# Substitutions in an antibody Fv against a Bacillus JAB domain-containing protein

Target, a JAB domain-containing protein from Bacillus: MKNIICNTRSEKILKINNIALEKINHHLQIKEIDNEAGGVIVGRELISSGNFVIDDISTPLKRDIRKSHFFNKYLPDHQKFIQQKWTESQGTCSYLGEWHTHPEDKPTPSSLDICSWKNVLKRTVCDEVSLFFIIAGNKEIRIWEGFVHDLTIEQIY

Starting Fv, numbered sequentially along each chain: VH: DVKLVESGGGLVKPGGSLKLSCAASGFSFRLDEMSWVRQTPEKRLEWVAIIGKKGRSKYYSDSVKGRFTISRDNAKNTLYLQMSSLKSEDTAMYYCTRILPAIYGNAYFDYWGQGTSVTVSS VL: DIQMTQSPASLSASVGETVTITCRASGNIDDGLAWYQQKQGKSPQLLVYNAENLEDGVPSRFSGSGSGTQYSLKINSLQPEDFGSYYCQHGYKLPITFGGGTKLEIK

Structure prediction before any mutation:
Amino acid sequence: MKNIICNTRSEKILKINNIALEKINHHLQIKEIDNEAGGVIVGRELISSGNFVIDDISTPLKRDIRKSHFFNKYLPDHQKFIQQKWTESQGTCSYLGEWHTHPEDKPTPSSLDICSWKNVLKRTVCDEVSLFFIIAGNKEIRIWEGFVHDLTIEQIY
Amino acid sequence: DVKLVESGGGLVKPGGSLKLSCAASGFSFRLDEMSWVRQTPEKRLEWVAIIGKKGRSKYYSDSVKGRFTISRDNAKNTLYLQMSSLKSEDTAMYYCTRILPAIYGNAYFDYWGQGTSVTVSS
Amino acid sequence: DIQMTQSPASLSASVGETVTITCRASGNIDDGLAWYQQKQGKSPQLLVYNAENLEDGVPSRFSGSGSGTQYSLKINSLQPEDFGSYYCQHGYKLPITFGGGTKLEIK
């Protein structure tokens, strides 16, 4: 899978590390009846540039609830992933958003997806200006950026 | 070892002011969200304020909003709480706390200092 | 605002017993719950977060469970060092609120 680099809403750079893209590609929803996959996104905002790097993602874990149209993370298990990445990075890598799959080629967020993303933006206690939301379809990955301060969400990739 | 040391507490009359300080060591202070939590004489725990790692975002409980100001100096590894218009109900032990990095930015306090006592009395 | 109701307010137990403390939220907190231990004369210490994640260094005899609005802390095989006060706290959204506490005393 090709590296992804795109512009943020503030004309900065978002880069997704290859490790994250490889994990997404492994879990694509090839058939309509396949279970939805998803997880959390971890990464960092670079202090000097204001650019973002998505360093890694979690993937479906044993206690997650998975259906063809539904993915619900078992929070405590994905938290262990976040804690591991935070420790390994000496505190620079933290929660930066969420990802999941859709079975269609060119993914479009549902009203439930949008509602969930706004709820995450509203409740997040952090200095990050943005969170990122990824939907992976069978032919395209699409990326939305949400501003924490005004709860607005726009597609950036 | 993580260490948080509060200072600046004391006895003050209603309407008075105090500034609390918290000296941090043993971790990269500039990378962590910080908070003040207080414990009343009745042993109830009350959240007071949260500040983001860059000092950009500040959040206050309704009981202190407009009267207290949280701040940080990342060059000095120090957290502050400026308290003004103090009331008798502000009497408490004030703890400097660190926020655990959590999913959705959920706020949990994984390290607490020893506290500094504030008494507001006539 | 979400209020946390903790019970019991006090509890007497012997070393070796198993105890459970409960915490109820006035609204759904989606596992956004922590438990703290406070020994006499000391500051609180984090035991559990996200309902069931154990903080590093906390003995495995402590466990958290629950979902939605109902949560519990279980302490298996009480040790002398486990006596003190216990608080639940939601971190789900602002404002952050704590339960009223449970004082665990030796019988």

All structures and binding effects here are computed, not measured.

## Round 1: VH S57Y + VL D31Y

With VH S57Y + VL D31Y, the binder ends up with far better predicted binding than the start. VL Asp31 only grazes target Pro76, whereas tyrosine lies against Tyr74, Leu75 and Pro76, a plausible home for an aromatic ring. (Residues without a VH or VL label are the target's.) VH Tyr57 trades serine's hydrogen bonds to Cys126 and Asp127 for packing on Asp127, and VL Asp30 gains a salt bridge to Arg123. Both substitutions carry forward.

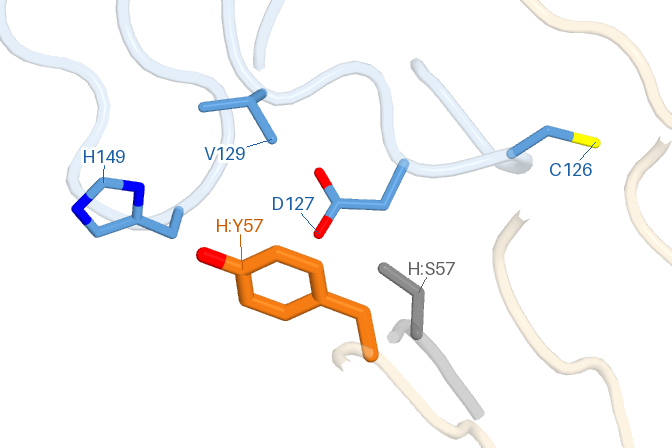
VH S57Y near Cys126, Asp127 and His149, with the old side chain gray, the new one orange and target residues blue. Only one of the repeated predictions is pictured each time, with dashes for its possible hydrogen bonds; the text goes by what most predictions agree on, which may be fewer bonds.

## Round 2: VH Y57K + I99Y + P101W

Introducing VH Y57K + I99Y + P101W lowers predicted affinity. In CDR-H3, VH Trp101 reaches Tyr95, Thr124 and Cys126 but gives up proline's Trp86 contact and backbone hydrogen bond to Gln79. VH Tyr99 meets Val125, and VH Lys57 contacts Asp127 and His149. Meanwhile VH Ile103 and VH Tyr104 both lose Tyr95, so the added bulk may displace useful packing.

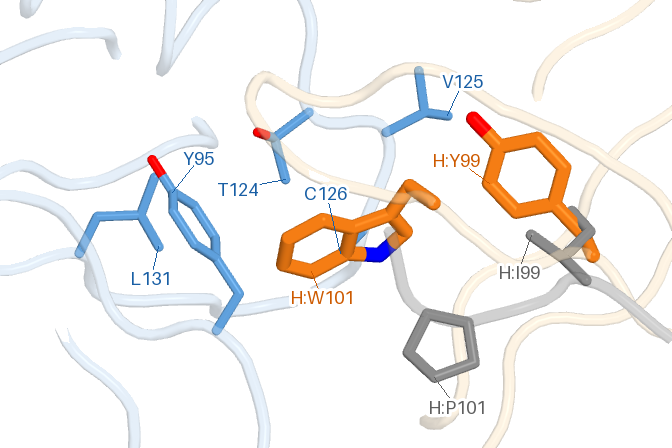
VH P101W + I99Y near Tyr95, Thr124, Val125 and Cys126, with the old binder laid onto the new pose.

## Round 3: VH Y57L + VL L94F

Given VH Y57L + VL L94F, the model expects essentially unaltered binding. VH Leu57 rests on Cys126 instead of Asp127, while in CDR-L3, VL Phe94 shifts from Val125 to Thr124. Each exchanges one loop contact for its neighbour, and neither is kept.

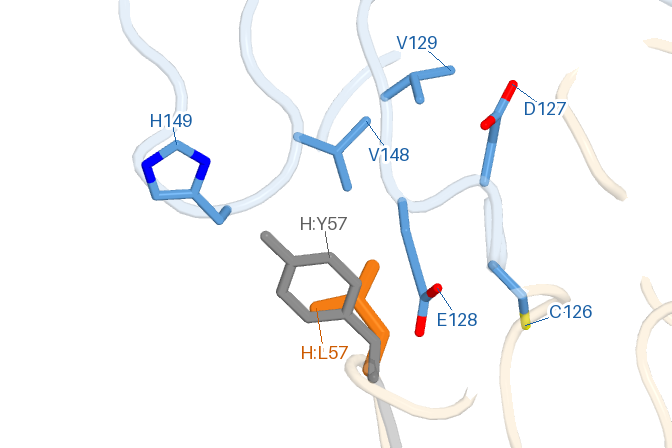
VH Y57L beside Cys126, Asp127 and His149.

## Round 4: VH K54L + I103L + N106F

The modelled interaction of VH K54L + I103L + N106F loses strength against the best design so far. VH Leu54 gives up a salt bridge to Glu45 for contacts with Ile47 and Asp127, although VH Arg56 takes over the bridge. VH Leu103 keeps isoleucine's partners and adds His78, while VH Phe106, like asparagine, hardly engages Arg123. These contacts don't clearly explain the decline.

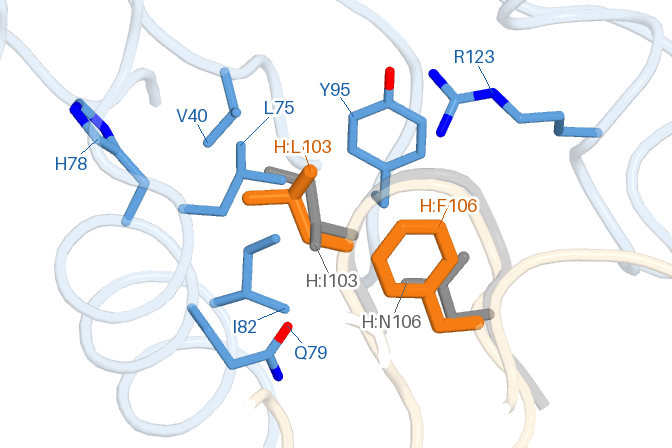
VH I103L + N106F among Leu75, His78, Ile82, Tyr95 and Arg123.

## Round 5: VH R98Y + P101I

For VH R98Y + P101I, binding probably deteriorates. VH Arg98 only brushes Trp86, and tyrosine finds no stable partner. VH Ile101 loses both the Gln79 hydrogen bond and the Trp86 packing, leaving a glancing contact with Val125. Proline's rigid backbone may help hold CDR-H3 against this helix.

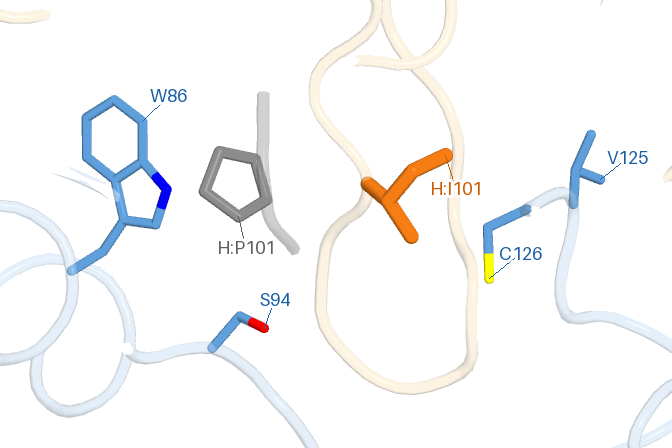
VH P101I near Trp86, Ser94 and Val125.

## Round 6: VH G52L + N106D

VH G52L + N106D leaves the binder with better predicted binding. In CDR-H2, VH Gly52 has no side chain to offer, while leucine covers Val125, Cys126 and Asp127. VH Asp106 turns asparagine's marginal contact with Arg123 into a salt bridge. Either the added nonpolar surface or the complementary charge could be responsible, and both carry forward.

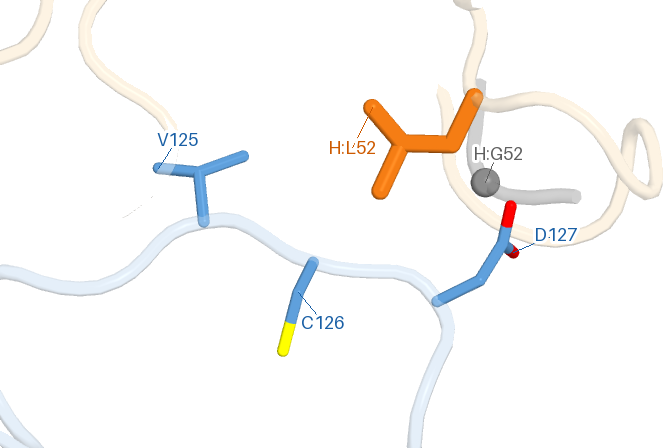
VH G52L beside Val125, Cys126 and Asp127.

## Round 7: VL Y49M + E52D + Y92L

Making VL Y49M + E52D + Y92L reduces predicted affinity. Framework residue VL Met49 still packs against Gln79 and Gln83, and VL Leu92 against Arg123. VL Asp52 keeps the Arg63 salt bridge, trading packing on Tyr74 and Pro76 for a hydrogen bond to Tyr74. The loss of two aromatic rings may matter, as may the disappearance of VH Asp106's bridge to Arg123.

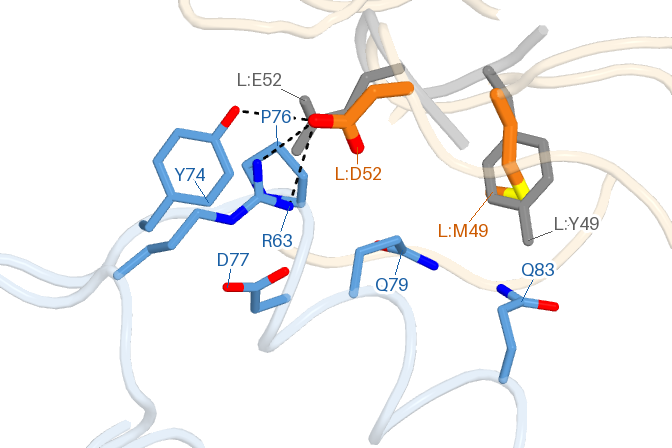
VL E52D + Y49M near Arg63, Tyr74, Gln79 and Gln83.

## Round 8: VH D32H + E33L + VL E52D

With VH D32H + E33L + VL E52D, the model expects improved binding. In CDR-H1, VH His32 packs against Trp86, which aspartate only skims. VH Leu33 makes little contact but removes a negative charge near Asp127. In CDR-L2, VL Asp52 retains Arg63, Tyr74 and Pro76, adds a hydrogen bond to Tyr74, and avoids glutamate's close approach to Asp77. Less repulsion and better packing may both contribute. All three are kept.

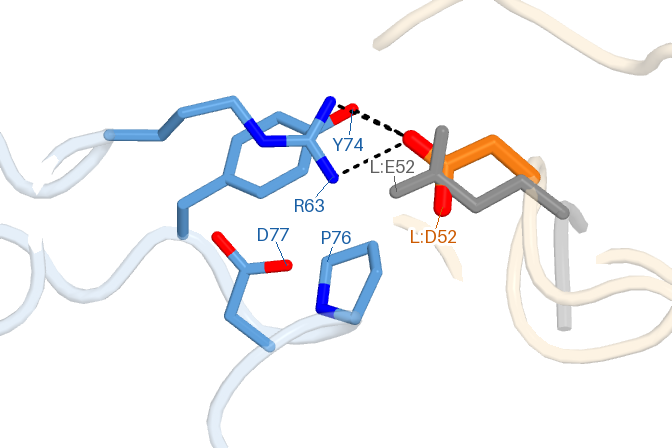
VL E52D among Arg63, Tyr74, Pro76 and Asp77.

## Round 9: VH G105N + VL Y92R

The interaction of VH G105N + VL Y92R is predicted to be far weaker than that of the best design so far. VL Arg92 replaces tyrosine's packing on Arg123 with a contact between like charges, and VL Asp30 loses its bridge there. VH Asn105 hydrogen-bonds to the Val125 backbone, but VH Tyr104 stops doing so. Repulsion and crowding are both plausible causes.

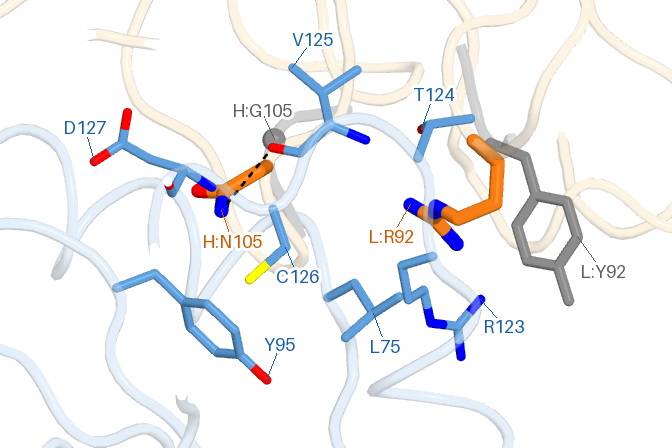
VH G105N + VL Y92R near Arg123, Thr124 and Val125.

## Round 10: VH Y57S + VL D52E

For the double reversion VH Y57S + VL D52E, binding likely worsens. VH Tyr57 by now packs against and hydrogen-bonds to His149, whereas serine holds no lasting contact. VL Glu52 keeps aspartate's partners but brings its charge close to Asp77 again. VH Leu52 also loses Val125 and Cys126, so the cost cannot be assigned to one site.

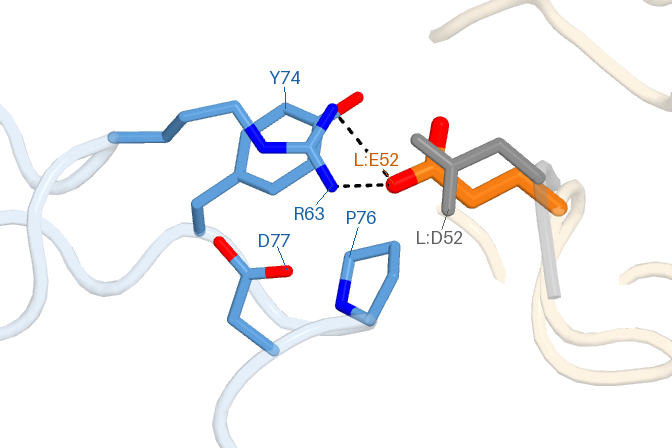
VL D52E among Arg63, Tyr74, Pro76 and Asp77.

## Round 11: VH Y57N + VL Y92M

As for VH Y57N + VL Y92M, the binder is predicted to bind about as well as before. VH Asn57 drops His149 and scarcely reaches Cys126, suggesting the His149 contact is dispensable. VL Met92 packs on Arg123 as tyrosine does, without adding charge. The round 8 design stays.

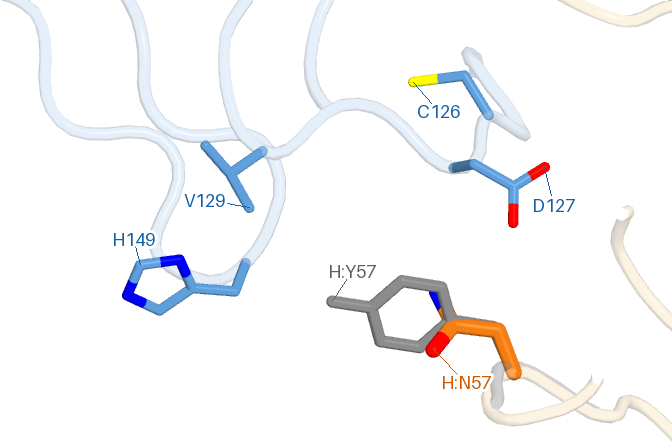
VH Y57N near Cys126, Asp127 and His149.

## Round 12: VH Y57Q + P101R

Introducing VH Y57Q + P101R lowers computed affinity. VH Gln57 exchanges His149 for a hydrogen bond to the Cys126 backbone. VH Arg101 preserves the Gln79 and Trp86 contacts and adds Ser94 and a salt bridge to Glu128. The contacts alone don't account for the drop, though losing proline's rigidity would fit rounds 2 and 5 too.

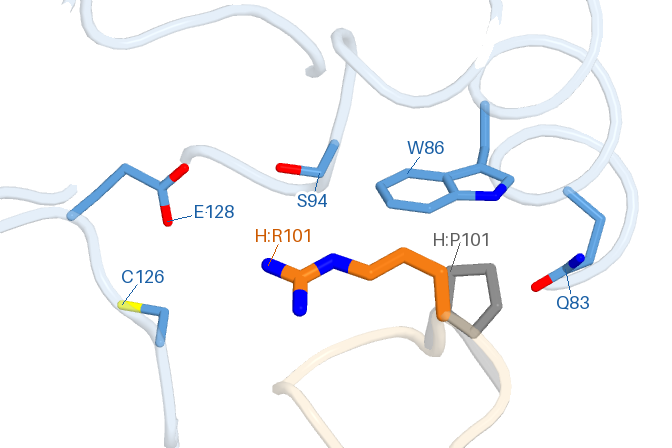
VH P101R near Trp86, Ser94 and Glu128.

## Round 13: VH L52H + VL Y49T

Given VH L52H + VL Y49T, the model expects greatly diminished binding. VH His52 hydrogen-bonds to the Cys126 backbone but loses leucine's packing on Val125 and Cys126, while VH Lys53 and VH Lys54 lose their backbone hydrogen bonds to Asp127. VL Thr49 seems too short to replace tyrosine against Gln79 and Gln83. Two separate patches loosen together.

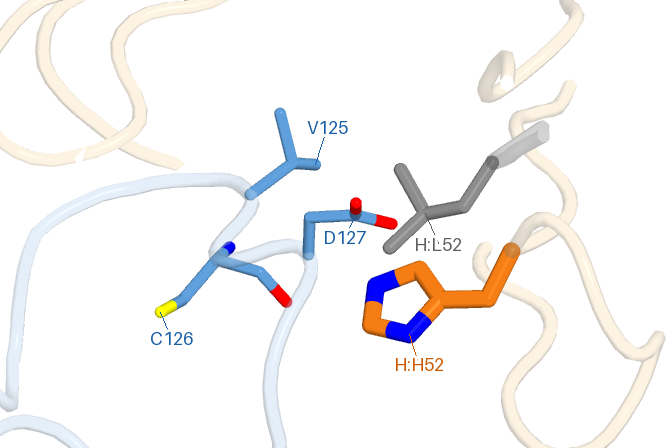
VH L52H beside Val125, Cys126 and Asp127.

## Round 14: VH I103V + Y104H + G105F

The modelled interaction of VH I103V + Y104H + G105F loses much strength against the best design so far. VH Val103 retains only packing on Gln79, losing His78, Ile82 and Tyr95. VH His104 lacks tyrosine's hydrogen bonds to Glu98 and Val125. VH Phe105 moves onto Tyr95, Val120, Arg123 and Thr124, largely where VH Tyr104 sits in the parent, but apparently cannot compensate.

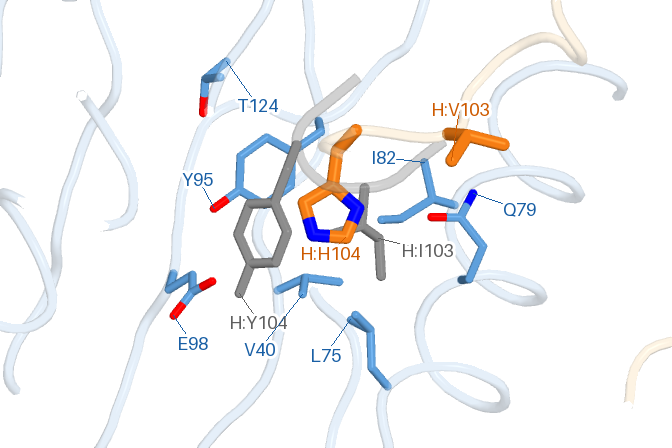
VH Y104H + I103V near Gln79, Ile82, Tyr95 and Glu98.

## Round 15: VH Y57L + Y104R

For VH Y57L + Y104R, binding probably persists about unchanged. VH Leu57 loses His149. VH Arg104 loses Leu75 but keeps tyrosine's packing on Tyr95, Val120 and Arg123 and its backbone bond to Val125. A salt bridge to Glu98 replaces the hydrogen bond, perhaps offsetting repulsion from Lys73 and Arg123. Neither substitution is adopted.

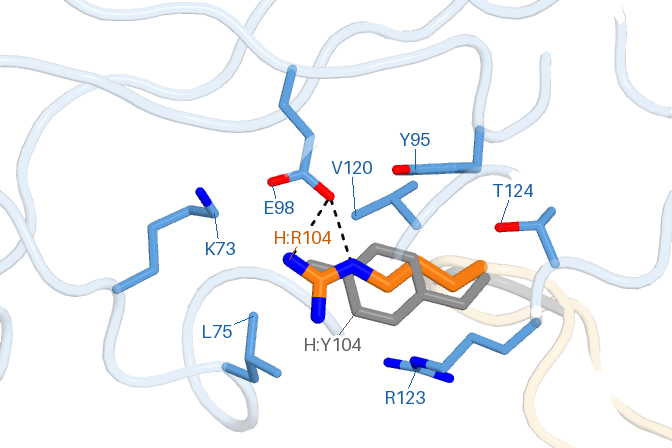
VH Y104R among Lys73, Tyr95, Glu98 and Arg123.

## Round 16: VH Y104Q + VL D30W + N53E

With VH Y104Q + VL D30W + N53E, the binder ends up with far worse predicted binding. VH Gln104 keeps Tyr95 and hydrogen-bonds to Gln79, Arg123 and Thr124, but like histidine it misses Glu98 and Val125. In CDR-L1, VL Trp30 forfeits the Arg123 salt bridge for little contact. VL Glu53 pairs with Lys80 but loses Pro76. Any of these losses could contribute.

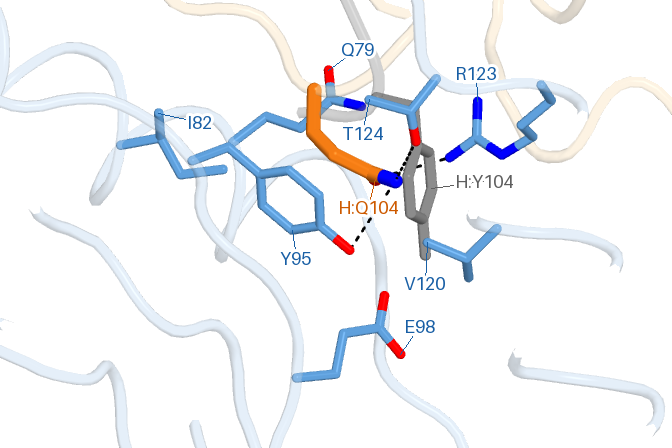
VH Y104Q near Gln79, Tyr95, Glu98 and Arg123.

## The overall best design

The round 8 design is best, with a confidently modelled interface and far better predicted binding than the start. It carries VH D32H + E33L + G52L + S57Y + N106D and VL D31Y + E52D.

Final sequence: VH: DVKLVESGGGLVKPGGSLKLSCAASGFSFRLHLMSWVRQTPEKRLEWVAIILKKGRYKYYSDSVKGRFTISRDNAKNTLYLQMSSLKSEDTAMYYCTRILPAIYGDAYFDYWGQGTSVTVSS VL: DIQMTQSPASLSASVGETVTITCRASGNIDYGLAWYQQKQGKSPQLLVYNADNLEDGVPSRFSGSGSGTQYSLKINSLQPEDFGSYYCQHGYKLPITFGGGTKLEIK

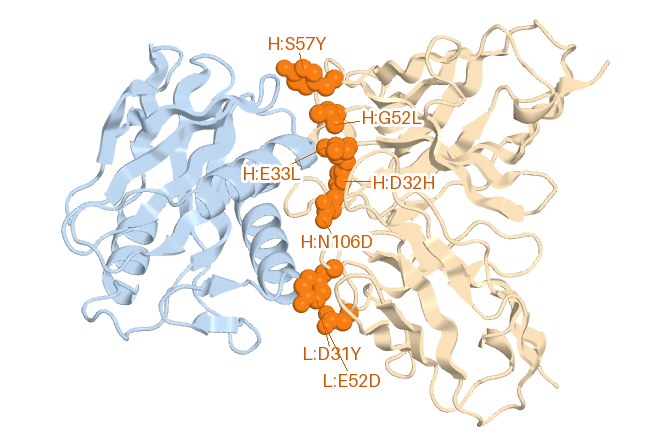
The final complex, with the target pale blue, the binder pale orange and side chains that differ from the start as orange spheres.

## What this target wants

Since every substitution was tested alongside others, individual preferences are inferences. The predictions favor a CDR-H3 with proline at VH 101 against Trp86, isoleucine at VH 103 against Ile82 and Tyr95, and glycine at VH 105. VH 104 appears to need a long side chain that packs on Tyr95 and bonds to Glu98, as tyrosine and arginine do.

Around that core, they favor leucine at VH 52 on the Val125–Asp127 loop, histidine at VH 32 on Trp86, and tyrosines at VL 31 on Tyr74–Pro76 and VL 49 on Gln79 and Gln83. Arg123 suits aspartates at VH 106 and VL 30, with neutral tyrosine or methionine at VL 92. Aspartate at VL 52 reaches Arg63 while avoiding Asp77. VH 57 is more forgiving, accepting tyrosine, leucine or asparagine.

The predictions argue against positive charge at VL 92, negative charge close to Asp77, replacing VH Pro101, enlarging VH Gly105, and trading established packing for new polar contacts.